A nanobody against a lipocalin family protein: how single residues shape a modelled interface

Target, a lipocalin family protein from Flavobacterium: MKKIIVLILFVSLGCSDSEDNSNGLMMNKIVGDWKLVGYYDDEEDPETGLNYHTVENGFETTFRQNKTFETTFIPSGTYSGKFNIANDSILTFNYATTPSGISNPERFKILILNDNVLEYVAPGAIFGPQLRLEKINNP
Starting nanobody, numbered like the target by simple position along the chain: QVQLVESGGGLVQAGGSLRLSCAASGFTVISNNMAWYRQAPGKEREWVAAIYAYVGVLKYADSVKGRFTISRDNAKNTVYLQMNSLKPEDTAVYYCYVYFGENYWGQGTQVTVSA

In silico complex, binder last:
Amino acid sequence: MKKIIVLILFVSLGCSDSEDNSNGLMMNKIVGDWKLVGYYDDEEDPETGLNYHTVENGFETTFRQNKTFETTFIPSGTYSGKFNIANDSILTFNYATTPSGISNPERFKILILNDNVLEYVAPGAIFGPQLRLEKINNP
Amino acid sequence: QVQLVESGGGLVQAGGSLRLSCAASGFTVISNNMAWYRQAPGKEREWVAAIYAYVGVLKYADSVKGRFTISRDNAKNTVYLQMNSLKPEDTAVYYCYVYFGENYWGQGTQVTVSA
């Protein structure tokens, strides 16, 4: 007697799983504590010949797994809210209380995100630096 | 809404000084990167100076280094361009610029430097 096995192939929507895995990879990389360490602009440093400039005492931003953030980017204090990454490149900050003089939401384009480095720019600006943040290794 | 209003332009003899002001509303000058641009007749608009928000870094085009100084007054929400040792080549309409979700320009102020 032949066994007839009806194999139901669930083709997992690869876009859904891939988007979840891609968002998970972005979340795994961005979650943590970050510090501004430098910036790039169009001016070369005359000593190094590089368009990169170091920053002492840069601002700090924490991204959490629950899509919340906390930052000292605004000089008047510490601000918080929710963040999102769309299209694997658009980082959006939605401040819970809008800081004075800051666009809310505030959007940046991510240019580099790996385990140790986050670099981003204002995506439509004619002028402005590319910021480099590095992940803080706490003991 | 975001608004930038330049003032302080005028006619000045070569070697003289002017201070331009950019009064800002709808955002704060301390929290946003700001720049001055200028456009001479028949030329493209060119960058002159900038101040970066959180670090306060000052940047200048080579043609104005040592002569121009950008600054800001946070209480007045105003950015300044102090222009010293003015040359006829500095004759232009000067524009204030900010990116605040999108790009914004003032209407400009005329600076004319006579020989």

Everything said here about structure and binding comes from computation, and none of it has been measured in a laboratory.

Q: The first design makes two substitutions in the starting nanobody, Y52->V in CDR2 and Y99->S in CDR3. Y52 packs against the target's Y39, D41, F127 and P129 and hydrogen-bonds to D41; Y99 packs against the target's A122, G124 and A125. Is this variant expected to keep, gain or lose binding to the target?

A: It is likely to lose binding, and by a large margin, so the starting nanobody remains the working design. The model no longer settles on a trustworthy placement, so no new contacts can be read. Two aromatic side chains probably give way to ones too small to fill their places, but the pair cannot show which loss matters more.

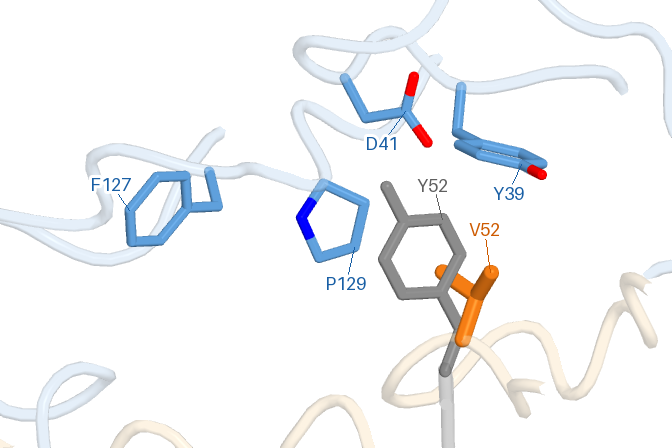
Close-up of Y52->V, with the old side chain in gray, the new one in orange, and the target's Y39, D41, F127 and P129 in blue. Only one of the repeated predictions is pictured each time, with dashes for its possible hydrogen bonds; a bond that most other predictions lack is treated as absent in the text.

Q: This design makes Y52->V alone. The tyrosine's contacts are those just described: packing on the target's Y39, D41, F127 and P129, and a hydrogen bond to D41. Does the variant gain or lose affinity for the target compared with the working design?

A: It is predicted to lose affinity, again heavily, and the working design stands. No reliable pose emerges. Valine has no ring and cannot hydrogen-bond through its side chain, which probably explains the loss. This substitution is enough to cause a large drop by itself, so the effect of Y99->S in the earlier pair stays unknown.

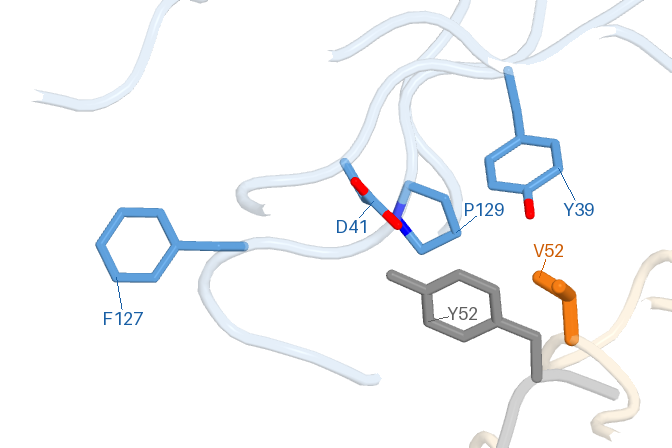
Close-up of Y52->V on its own, with the target's Y39, D41, F127 and P129.

Q: Next comes N33->D in CDR1. N33 makes only marginal contact with the target's F127, G128 and P129. How is binding affected?

A: Negatively, according to the prediction, and severely; the working design is unchanged. The binding pose becomes uncertain. Aspartate is close to asparagine in size but carries a negative charge, which may be costly beside a largely nonpolar stretch of the target. The slight contacts of N33 do not by themselves account for so large a loss.

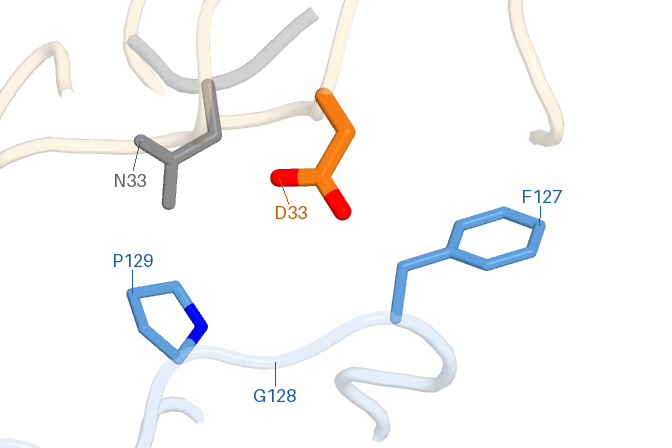
Close-up of N33->D, with the target's F127, G128 and P129.

Q: This design carries Y99->K in CDR3. Y99 packs on the target's A122, G124 and A125. Does the substitution damage binding to the target?

A: It does; predicted binding suffers badly, and the working design is kept. The model finds no dependable arrangement. Lysine is long enough to reach, but it swaps an aromatic ring for a flexible, charged chain, a likely mismatch for small, nonpolar neighbors.

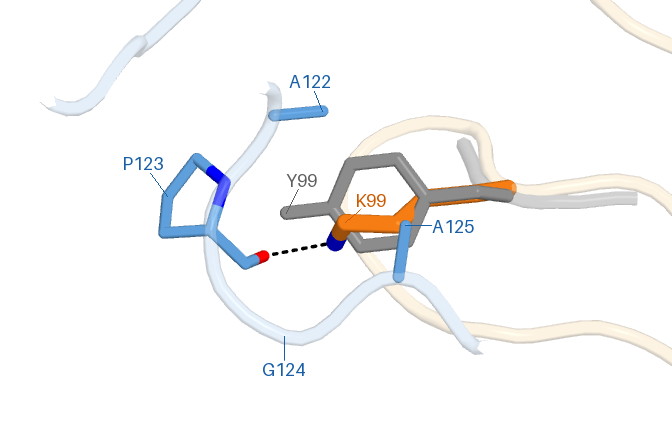
Close-up of Y99->K, with the target's A122, P123, G124 and A125.

Q: Here S31->N is made in CDR1. S31 packs on the target's I102 and does little else. Is this variant expected to keep, gain or lose binding?

A: It is likely to gain binding, and the predicted gain is large, so this becomes the working design. N31 still packs on I102 and adds I74, along with hydrogen bonds to the side chain of the target's S76 and to the backbone of S76 and S100. Asparagine's longer, polar side chain plausibly allows this. Elsewhere, the binder's T28 now packs on S100, and its Y54 packs on P75 and hydrogen-bonds to E106, while the binder's V55 loses its contact with the target's V55.

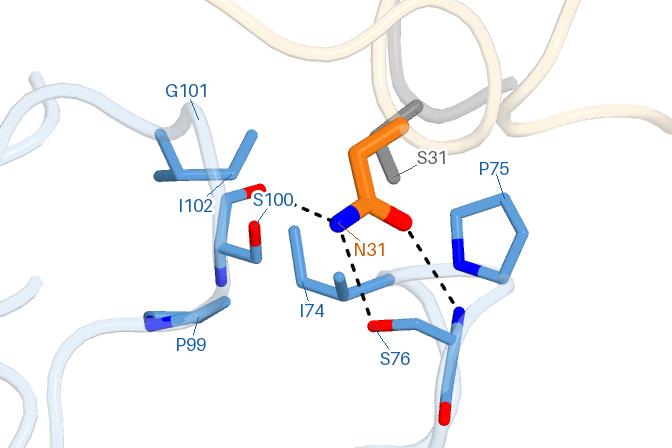
Close-up of S31->N, with the target's I74, P75, S76, P99, S100, G101 and I102.

Q: Two CDR3 substitutions come together in this design, Y99->H and F100->Y. Y99 packs on the target's A122, G124 and A125 and hydrogen-bonds to the backbone of P123; F100 packs on G101, I102 and S103. Does the variant gain or lose affinity compared with the working design?

A: It is predicted to lose affinity, clearly though not drastically, and is set aside. H99 keeps its packing but not the hydrogen bond to P123, while Y100 loses touch with G101. The binder's T28 also gives up its contacts with S100 and G101. New packing by N33 on F127, and by Y54 on F59 and L131, evidently does not compensate. The lost hydrogen bond is one possible reason, but the two substitutions cannot be separated.

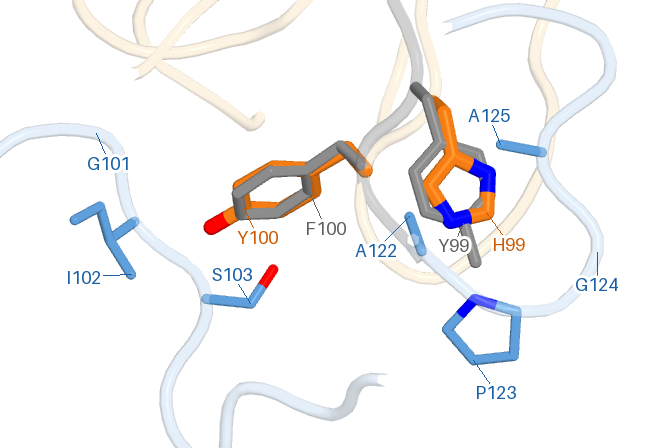
Close-up of Y99->H and F100->Y, with the target's G101, I102, S103, A122, P123, G124 and A125.

Q: Now F100->S is made alone in CDR3. F100 packs on the target's G101, I102 and S103. How is binding affected?

A: Negatively, by prediction: a definite loss, and the working design stays. S100 keeps only a faint contact with S103. Serine is probably too small and polar to replace the phenylalanine's packing. In CDR1, N31 also loses its contact with I74 and its hydrogen bond to the backbone of S76, while Y54 exchanges P75 for F59.

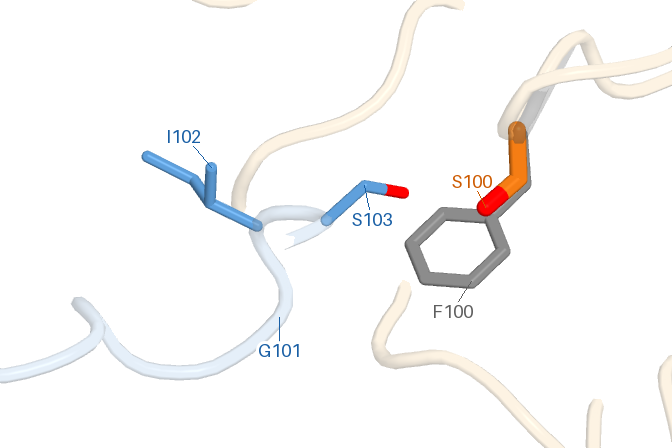
Close-up of F100->S, with the target's G101, I102 and S103.

Q: This design pairs K59->N in CDR2 with Y99->N in CDR3. K59 forms salt bridges with the target's D41 and E43 and packs on E43; Y99 packs on A122, G124 and A125 and hydrogen-bonds to the backbone of P123. Does the pair damage binding?

A: It does; predicted binding falls sharply, and the working design is retained. No confident pose remains to inspect. Asparagine has neither lysine's positive charge nor tyrosine's ring, so both sites probably lose something, in shares that cannot be assigned.

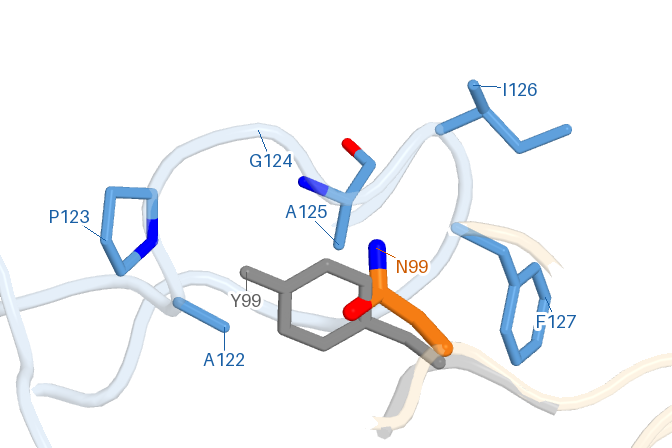
Close-up of Y99->N, laid onto the earlier design's pose, with the target's A122, P123, G124, A125, I126 and F127.

Q: Y99->R is the only substitution here. The tyrosine, in CDR3, packs on the target's A122, G124 and A125 and hydrogen-bonds to the backbone of P123. Is the variant expected to keep, gain or lose binding?

A: It is likely to lose binding, and the predicted loss is large; the working design is unchanged. The modelled placement is unreliable. Arginine is large and can hydrogen-bond, so size and polarity alone do not seem to suffice here. As with lysine, a charge in place of an aromatic ring is the likely problem.

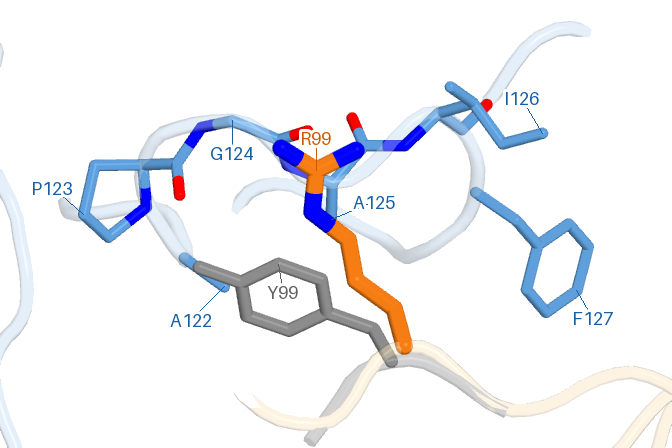
Close-up of Y99->R, laid onto the earlier design's pose, with the target's A122, P123, G124, A125, I126 and F127.

Q: This design combines Y54->L in CDR2 with N103->T in CDR3. Y54 packs on the target's F73 and P75 and hydrogen-bonds to E106; N103 hydrogen-bonds to the backbone of G124 and I126 and packs on I126. Does the variant gain or lose affinity compared with the working design?

A: It is predicted to lose affinity, by a moderate step, and is not carried forward. L54 keeps only F73, and T103 keeps only the hydrogen bond to G124. Leucine cannot hydrogen-bond through its side chain, which may contribute, but the blame is shared between two sites. T28 also shifts its contacts around S100 and G101, and N33 gains packing on F127.

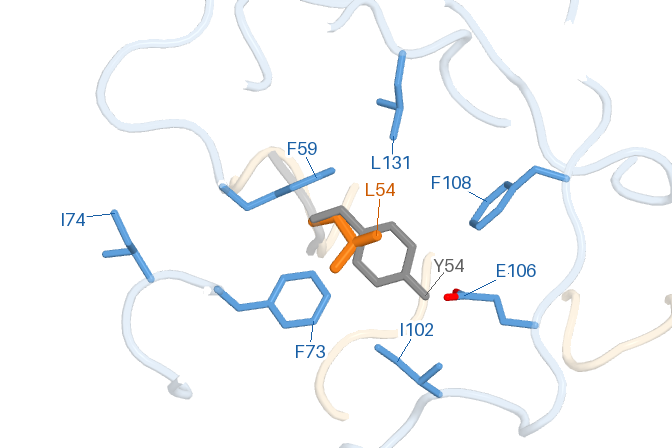
Close-up of Y54->L, with the target's F59, F73, I74, I102, E106, F108 and L131.

Q: K59->L in CDR2 and Y99->V in CDR3 are made together. K59 forms salt bridges with the target's D41 and E43 and packs on E43; Y99 packs on A122, G124 and A125 and hydrogen-bonds to the backbone of P123. How is binding affected?

A: Negatively, and the predicted drop is large, so the working design holds. The model offers no pose worth reading. Leucine leaves two acidic target residues without their positive partner, and valine lacks the ring; either could matter, and the pair does not say which does.

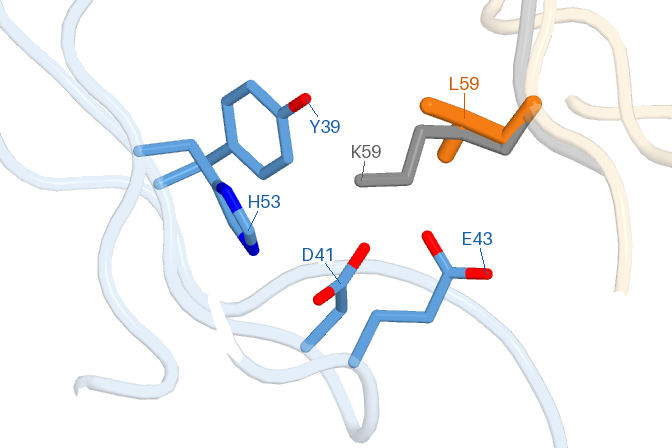
Close-up of K59->L, laid onto the earlier design's pose, with the target's Y39, D41, E43 and H53.

Q: This design joins Y54->R in CDR2 to F100->Y in CDR3. Y54 packs on the target's F73 and P75 and hydrogen-bonds to E106; F100 packs on G101, I102 and S103. Does the pair damage binding?

A: It doesn't; binding is predicted to improve clearly, and this becomes the working design. R54 still packs on F73 and now forms a salt bridge with E106, a plausible source of the gain because the charges are opposite. Y100 retains only S103. In CDR1, T28 now hydrogen-bonds to the backbone of G101 instead of S100, I30 packs on S100, and N31 packs on F73. The separate effect of F100->Y remains unknown.

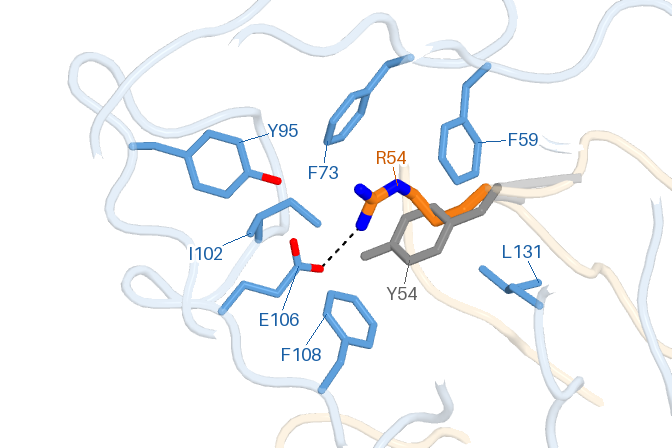
Close-up of Y54->R, with the target's F59, F73, Y95, I102, E106, F108 and L131.

Q: N31->I in CDR1 and V57->F in CDR2 are made together. N31 packs on the target's F73 and I102 and hydrogen-bonds to the backbone of S100; V57 packs on Y39. Is the variant expected to keep, gain or lose binding?

A: It is likely to lose binding, with a large predicted drop, and the working design stays. The pose can no longer be trusted. Isoleucine cannot make the asparagine's side-chain hydrogen bond, a probable cost, though the bulkier phenylalanine may also contribute.

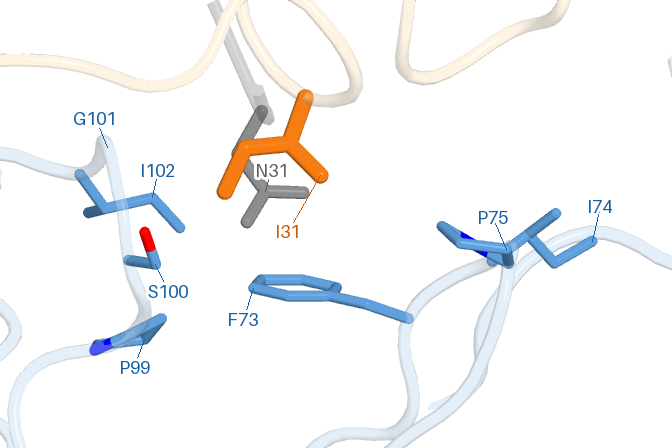
Close-up of N31->I, with the target's F73, I74, P75, P99, S100, G101 and I102.

Q: This design has R54->P in CDR2 and Y99->F in CDR3. R54 packs on the target's F73 and forms a salt bridge with E106; Y99 packs on A122 and A125 and hydrogen-bonds to the backbone of P123. Does it gain or lose affinity compared with the working design?

A: It is predicted to lose affinity, and heavily, so nothing changes in the working design. No firm pose results. Proline removes the positive charge, and phenylalanine keeps the ring but lacks the hydroxyl. Either change may hurt, and the two are not separated.

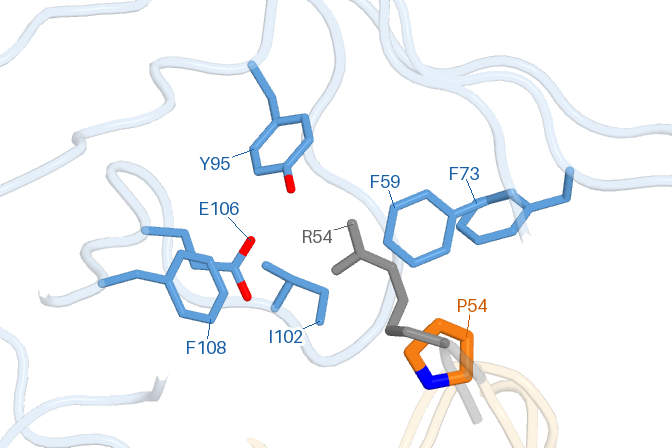
Close-up of R54->P, with the target's F59, F73, Y95, I102, E106 and F108.

Q: Two CDR1 substitutions, N32->T and M34->V, are made here. N32 hydrogen-bonds to the backbone of the target's G101; M34 has no steady contact with the target. How is binding affected?

A: Positively, by prediction; the improvement is clear, and this becomes the working design. T32 keeps the hydrogen bond to G101, and V34 still touches nothing steadily. Elsewhere, R54 gains a hydrogen bond to T71, and Y100 packs on G101 again. These small changes do not clearly explain the gain, nor which substitution brings it.

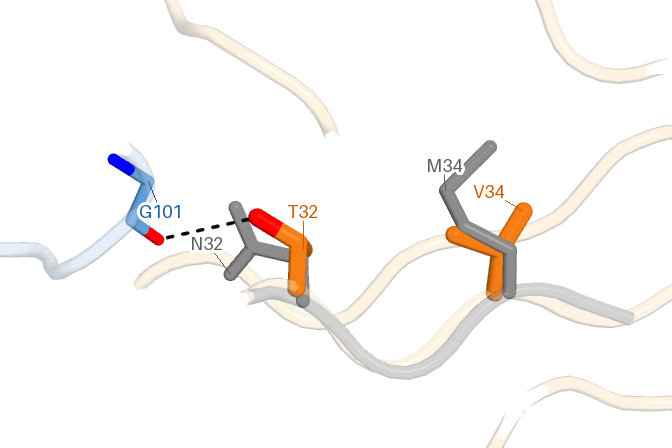
Close-up of N32->T and M34->V, with the target's G101.

That working design is the overall best, predicted to bind far better than the starting nanobody. It differs by S31->N, N32->T, M34->V, Y54->R and F100->Y.

Final nanobody: QVQLVESGGGLVQAGGSLRLSCAASGFTVINTNVAWYRQAPGKEREWVAAIYARVGVLKYADSVKGRFTISRDNAKNTVYLQMNSLKPEDTAVYYCYVYYGENYWGQGTQVTVSA

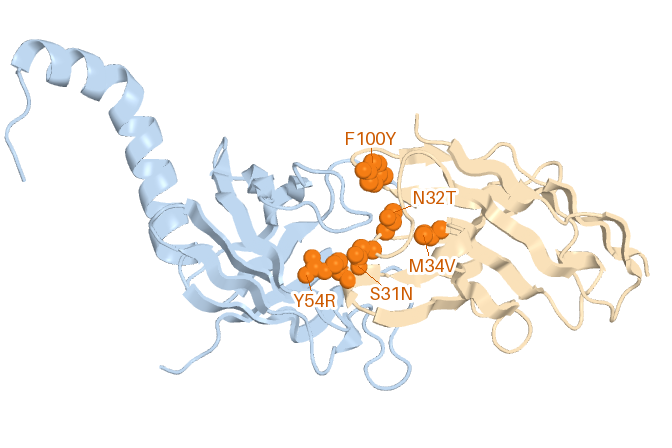
The whole final complex, with the target in pale blue, the nanobody in pale orange, and the side chains that differ from the start as orange spheres.

What does this target want from a binder? The predictions favor an aromatic, hydrogen-bonding side chain at position 52, where tyrosine meets the target's Y39, D41, F127 and P129; valine alone is enough to undo it. They also favor tyrosine at 99, beside A122 to A125. Lysine and arginine each fail there alone, and every other replacement tried there belongs to a losing pair.

At 31, asparagine suits the polar backbone around S100 and nearby nonpolar side chains better than serine does. At 100, a large aromatic residue is favored over serine, but tyrosine appears in one losing and one winning pair, so its advantage over phenylalanine is unproven. At 54, arginine is promising: in the final model it packs on F59 and F73 and hydrogen-bonds to T71 and the backbone of T72, although the salt bridge with E106 is no longer among its listed contacts.

Keeping lysine at 59, facing the acidic D41 and E43, is sensible, as is keeping asparagine at 103, but neither has been tested alone. What the predictions advise against most clearly is a negative charge at 33, a positive charge at 99, and small side chains where 52 and 100 need aromatic bulk.